Editing a nanobody against a Streptomyces proline dehydrogenase

The target, proline dehydrogenase from an unclassified Streptomyces (possibly just one domain of it), has this sequence: MNLTTTAAICSSTGVLAAAVVTLRHNRRVFAWNRRNRLTDDAAKDLDDVDRYLKDVHELLCRFAQKPSTAADLGPLRTLRHVIEGYAGRPGVLRTELQDIVARCDAYLGTALKSPVSGPRSDLMVAAMEQEQARTRLAASVSGAQQRVRTLRRP

The starting binder is a 124-residue nanobody: QVQLQESGGGLVQPGGSLRLSCAASGRTSGSYIMGWFRQAPGKGREFVASIRWSDGSTDYTDSVKGRFTISRDNAKNTMYLQMNNLKPEDTATYYCARAELFLFKQNPEKVDHWGQGTQVTVSS

Predicted structure:
Amino acid sequence: MNLTTTAAICSSTGVLAAAVVTLRHNRRVFAWNRRNRLTDDAAKDLDDVDRYLKDVHELLCRFAQKPSTAADLGPLRTLRHVIEGYAGRPGVLRTELQDIVARCDAYLGTALKSPVSGPRSDLMVAAMEQEQARTRLAASVSGAQQRVRTLRRP
Amino acid sequence: QVQLQESGGGLVQPGGSLRLSCAASGRTSGSYIMGWFRQAPGKGREFVASIRWSDGSTDYTDSVKGRFTISRDNAKNTMYLQMNNLKPEDTATYYCARAELFLFKQNPEKVDHWGQGTQVTVSS
Repeated sequence: MNLTTTAAICSSTGVLAAAVVTLRHNRRVFAWNRRNRLTDDAAKDLDDVDRYLKDVHELLCRFAQKPSTAADLGPLRTLRHVIEGYAGRPGVLRTELQDIVARCDAYLGTALKSPVSGPRSDLMVAAMEQEQARTRLAASVSGAQQRVRTLRRP
Repeated sequence: QVQLQESGGGLVQPGGSLRLSCAASGRTSGSYIMGWFRQAPGKGREFVASIRWSDGSTDYTDSVKGRFTISRDNAKNTMYLQMNNLKPEDTATYYCARAELFLFKQNPEKVDHWGQGTQVTVSS
């Protein structure tokens, strides 16, 4: 092997090694920047979720004072869709929010299927089922609020 | 019926301060949120700040954080917006808003009541 061939081999190897090191460094910096940005976005999402959970809590307190009709539930249906949107984002309470969405749907279902008139026993059963669904939803909201408070501790 | 009456707008130099007030009258029982939106010429209304009446928690759009402070006086049923370090881009008609839910931030059509608006002009 002559000196020209050896120099060419070493030079080519050094260039390839430098490129690999540079690519690995750039991947690490990119991943670090992505992680930090997602953390900042998750903090903003957590603030919004906290405020929407307060909205749901206040609606459920209102509904506890009198039986809800389908006309009263529009705002809850809107909040259910907003919360479902947050459940799909990274870094936010996915499991807790998915549970809240499911229990919103169950509660909304009790109002849509409740008789408007009819035998007194049917009206009472419908009201009891609606209150049970409201209570289950309220428990999920309270649990999510406790998780939010834990995550927001300094 | 709930009526909202703004005051405190005016002309101010850049870096100056103004304090807006919004007095609510009529039936005010229950839980609700009050807030400020603003509308510059040729633009839509944008959210500025809000306060939840039940617990006093606040929210701000990013461009005003650290410069604007929203507050309330429960006894007077009045909301305030302290605007410090005002900039020309803060020039707008400022509207007081009331809604039952925080949801109104993304959906101005969910606002139950609007005030008449007060002009804030930041100019040298």

The site is a helical surface where charged target residues, including R51, K54, D55, E58 and R62, lie beside the more hydrophobic Y52, L59, T78 and L79. Numbering runs sequentially along each chain rather than by an antibody scheme. Every structure and binding outcome here is computed, not measured. Each design is made from, and compared with, the best one so far, called the parent.

The first design combines F102Y and K110Y in CDR3. Binder F102 rests against target R51 and Y52, its backbone hydrogen-bonded to target D55, while K110 only grazes target T78. In prediction, the variant looks like a far better binder than the parent. Y102 keeps the old contacts, and Y110 lies against target P75 and T78, hydrogen-bonding to the latter, although binder S54 loses its bond to target E58. The added ring may cover that patch better than a flexible lysine, but the credit cannot be divided here. Both edits carry forward.

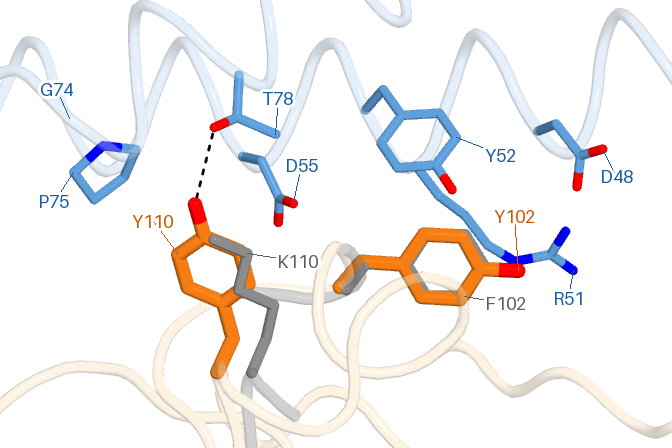
F102Y and K110Y near target R51, Y52, D55, P75 and T78, with old side chains gray, new ones orange and target residues blue. These views use one predicted model apiece and draw its polar contacts as dashes; the text counts only contacts that most of the models share.

Y102I puts a branched aliphatic side chain in place of the ring that meets target R51 and Y52. In silico, it should lower affinity sharply. No reliable pose emerges, so there are no new contacts to inspect. Isoleucine probably cannot reproduce tyrosine's broad, flat contact, and the parent stays.

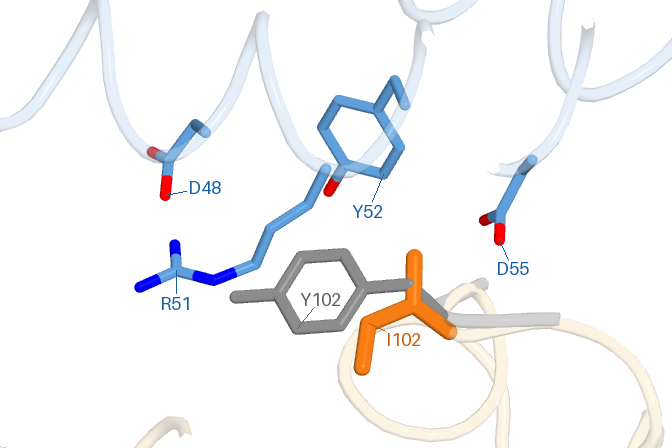
Y102I near target D48, R51, Y52 and D55.

L103R comes with Y110F. Binder L103 nestles against target Y52, T78 and L79, with a backbone hydrogen bond to target D55, and Y110 contacts target P75 and T78. For this pair, the model expects binding to fall steeply, and it cannot place the binder with confidence. A charge in leucine's largely hydrophobic niche is a plausible cause, though the lost hydroxyl at 110 could contribute. Neither edit is kept.

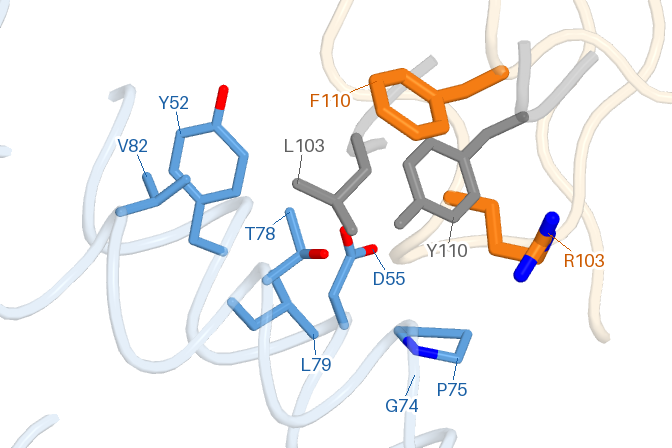
L103R and Y110F laid onto the parent's pose, near target Y52, P75, T78 and L79.

The next design has R52D in CDR2 and L101H in CDR3. Binder R52 forms a salt bridge with target D55, hydrogen-bonds to the backbone of target R51 and leans on target K54; L101 touches target D55, L59 and P75. The pair is expected to weaken the complex greatly, and it is dropped. The pose is uncertain, but aspartate would face a like charge at target D55, and histidine would bring polarity to a partly hydrophobic contact. Either could be responsible.

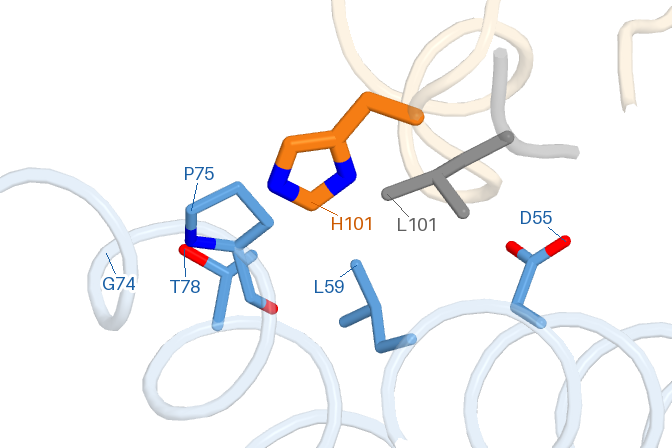
L101H laid onto the parent's pose, near target D55, L59 and P75.

S31Y in CDR1 is paired with K105S in CDR3. Binder S31 hydrogen-bonds to target E58, and K105 just brushes target D48. The predicted complex makes this variant look like a better binder than the parent. Y31 spreads over target E58, C61 and R62, its backbone hydrogen-bonding to R62, while S105 has no lasting contact. Binder R52 and S54 gain interactions with target E58, whereas Q106 and Y110 lose hydrogen bonds to target Y52 and T78, respectively. The larger surface at 31 may help, though neither edit is tested alone. This becomes the parent.

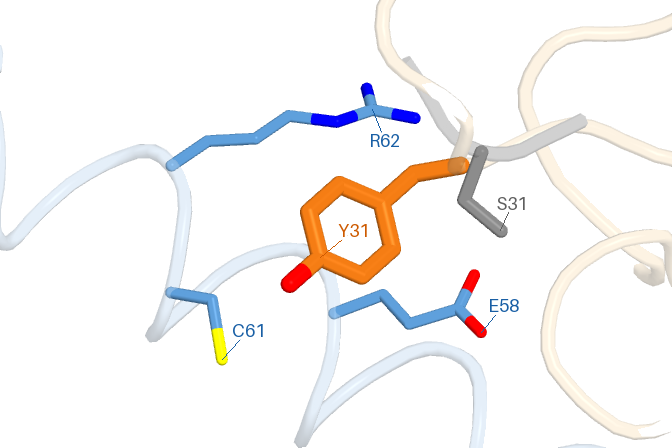
S31Y near target E58, C61 and R62.

L101V and Y102S shrink neighboring binder residues, the first touching target D55 and L59, the second target R51, Y52 and D55. In silico, they should reduce affinity considerably. The binder shifts, neither new residue holds a steady contact, and binder D59 loses its salt bridge to target R51. Removing so much bulk probably leaves CDR3 unable to seat itself. The parent is retained.

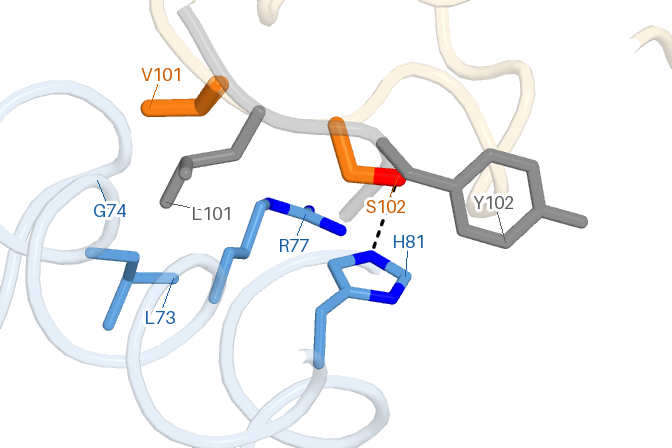
L101V and Y102S, with the parent laid onto the variant's pose, near target L73, G74, R77 and H81.

S57Q lengthens a CDR2 residue that scarcely reaches target K54. Here the model expects binding to rise. Q57 hydrogen-bonds to target D50 and lies along target R51 and K54, so its extra reach and polar tip seem to suit this charged patch. Binder Y31 also rearranges, giving up target C61 and R62 to hydrogen-bond with the side chain and backbone of target D55. The edit carries forward.

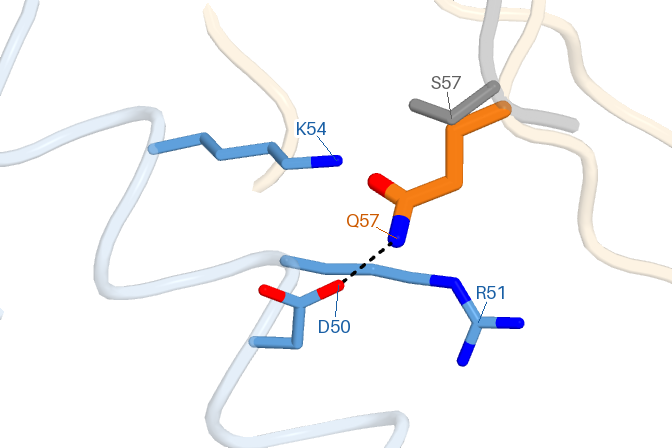
S57Q near target D50, R51 and K54.

Y31L is tried with L103I. Binder Y31 engages target D55 and E58, while L103 sits against target T78 and L79 and bonds to target D55 through its backbone. The edits are expected to leave the complex about as strong as before. L31 makes no consistent contact, but I103 keeps leucine's contacts and adds target Y52 and V82. Binder Y32 also meets target R62, and binder R52 and S54 regain target E58. Gains may offset losses, or both edits may matter little. The parent stands.

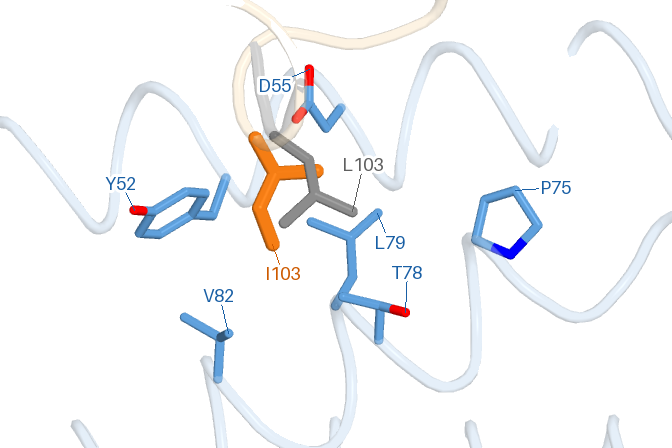
L103I near target Y52, D55, T78, L79 and V82.

Y31Q and F104V each remove a binder ring, one bound to target D55 and E58, the other resting on target P75. By prediction, this variant looks like a much worse binder than the parent, and it is set aside. No dependable pose is found. Since the previous design tolerates losing Y31, suspicion falls on the lost fit between F104 and the proline, but glutamine could also be at fault.

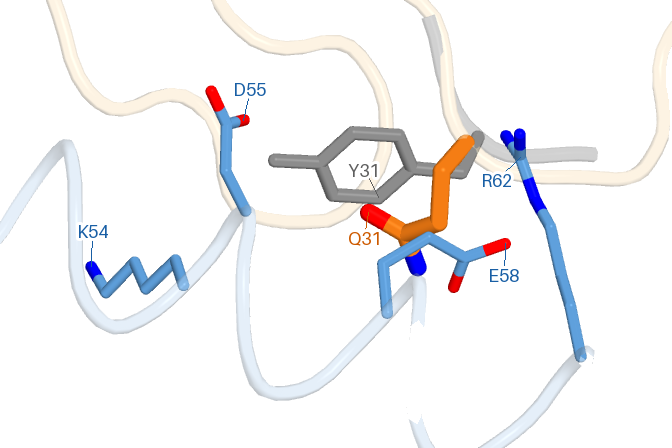
Y31Q laid onto the parent's pose, near target K54, D55, E58 and R62.

R52K and D59Q alter the CDR2 residues that form salt bridges with target D55 and R51, respectively. Each also sits near a like charge, binder R52 by target K54 and binder D59 by target D48. In silico, the pair should lower affinity markedly, with no trustworthy pose. Lysine keeps the charge but lacks arginine's broad hydrogen-bonding group, and neutral glutamine cannot form a salt bridge. Either loss might explain the result, and both edits are discarded.

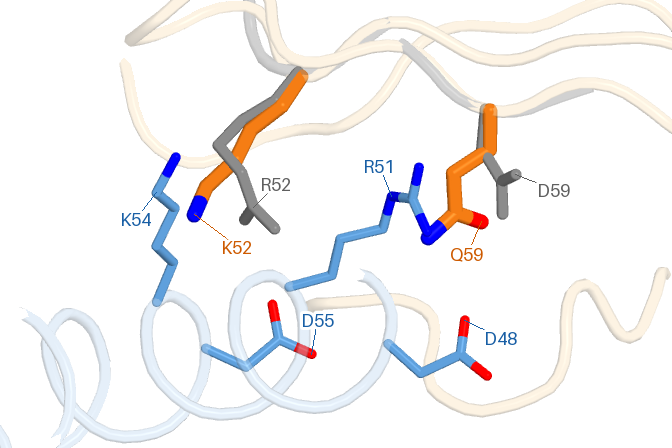
R52K and D59Q laid onto the parent's pose, near target D48, R51, K54 and D55.

Y102E substitutes an acid for the binder ring lying against target R51 and Y52. The model expects binding to fall. E102 makes a salt bridge with target R51 and keeps the backbone bond to target D55, but no longer touches target Y52. Meanwhile binder R52 loses its links to target R51 and D55, and binder D55 its bridge to target K54. The new charge pair apparently cannot repay these losses, so tyrosine stays.

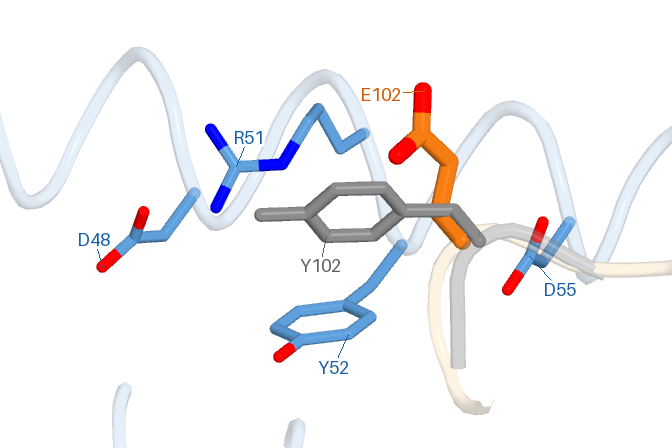
Y102E near target D48, R51, Y52 and D55.

Q57Y replaces the binder glutamine that bonds to target D50 and lies along target R51 and K54. It is expected to weaken the complex substantially. Y57 contacts and hydrogen-bonds to target R51 but misses D50 and K54, and binder R52 again loses its links to target R51 and D55. A rigid ring seems to disturb a network that slender glutamine fits into. The parent keeps Q57.

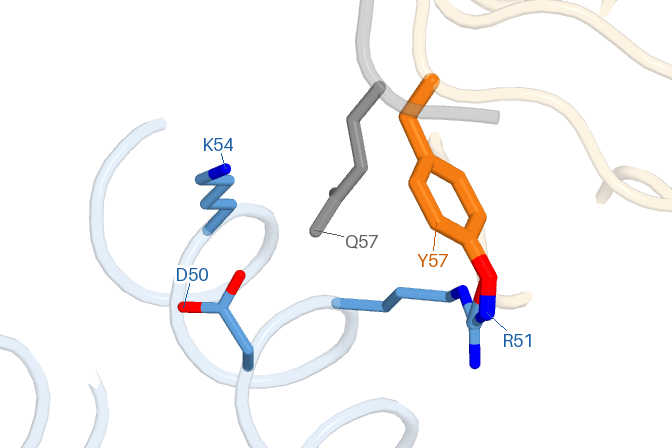
Q57Y near target D50, R51 and K54.

Y102F removes only the hydroxyl from the binder ring that meets target R51 and Y52. As modelled, the variant looks like a far worse binder than the parent and has no convincing pose. The hydroxyl therefore appears to matter in this background, although the starting binder docks with phenylalanine here. The contacts do not explain this, since tyrosine's hydrogen bond to target D55 comes from its backbone. Y102 remains.

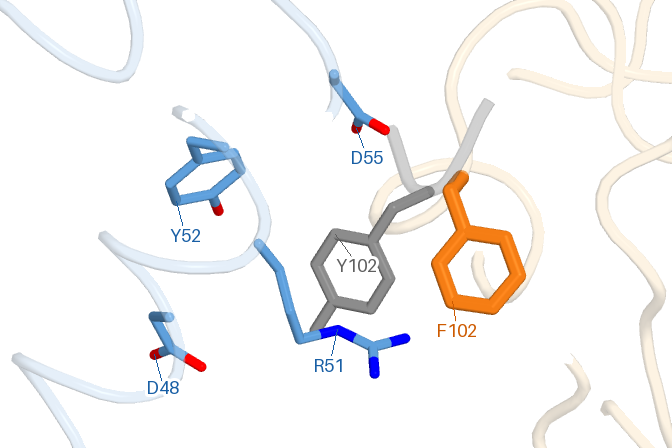
Y102F near target D48, R51, Y52 and D55.

R52P changes the binder arginine that engages target R51, K54 and D55. In silico, it should cost a great deal of affinity. P52 holds no stable contact, and binder D55 and Q57 both let go of target K54. Proline removes arginine's charge and reach, and may also distort CDR2. The edit is rejected.

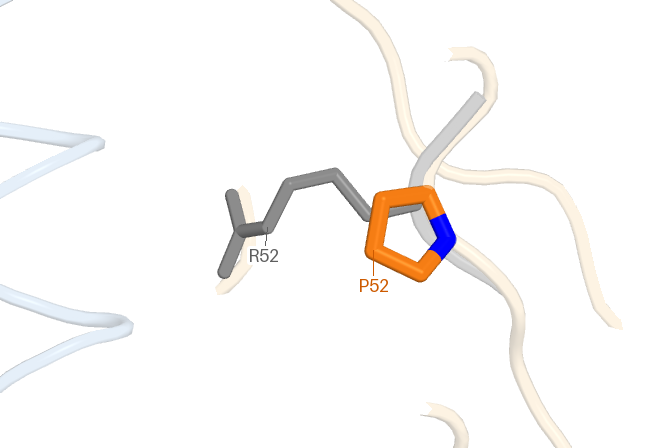
R52P, with the parent laid onto the variant's pose and no target residues drawn.

Y31E exchanges the binder tyrosine at target D55 and E58 for glutamate. For this edit, the model expects binding to drop sharply and settles on no clear pose. Repulsion from those acidic target residues is the likely reason, given that uncharged serine and leucine are accommodated in other designs. The parent is unchanged.

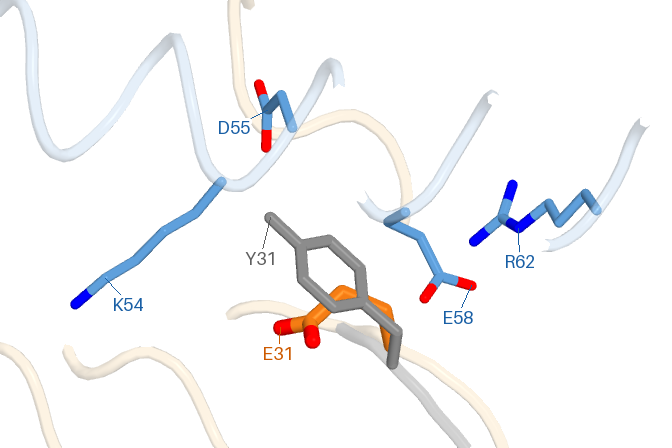
Y31E laid onto the parent's pose, near target K54, D55, E58 and R62.

The best design overall carries S31Y, S57Q, F102Y, K105S and K110Y. It has a confidently modelled interface and is predicted to bind far better than the start. Its sequence is: QVQLQESGGGLVQPGGSLRLSCAASGRTSGYYIMGWFRQAPGKGREFVASIRWSDGQTDYTDSVKGRFTISRDNAKNTMYLQMNNLKPEDTATYYCARAELYLFSQNPEYVDHWGQGTQVTVSS

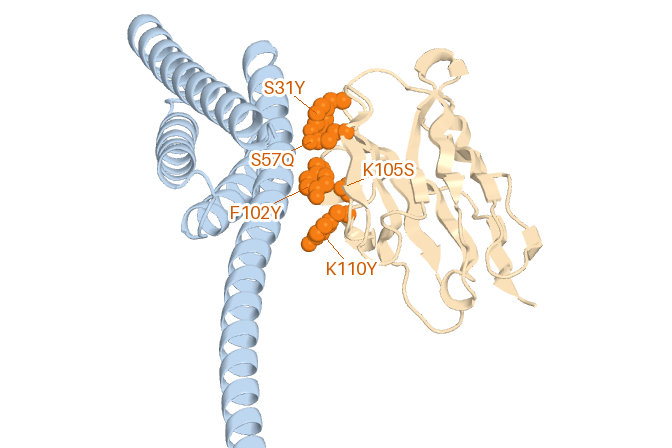
The whole final complex, with the target pale blue, the binder pale orange and side chains that differ from the start as orange spheres.

For this target, the predictions favor a hydrophobic CDR3 stretch flanked by well-matched polar contacts. Binder position 102 wants tyrosine against target R51 and Y52, with the backbones of 102 and 103 bonding to target D55. Leucine, or perhaps isoleucine, suits 103 beside target T78 and L79. Binder L101 on target L59 and F104 on target P75 seem worth keeping, though each is changed only alongside another edit. Binder S105 and Y110 come from successful pairs but make no clear contact in the final interface.

On the polar side, the predictions favor binder R52 facing target D55, glutamine at 57 reaching target D50, and an uncharged residue such as tyrosine at 31. Binder D55, D59 and E100 complement target K54, R51 and R62, respectively. They argue against an acid at 31, a bulky ring at 57, replacing R52 or Y102, and probably a charge at 103.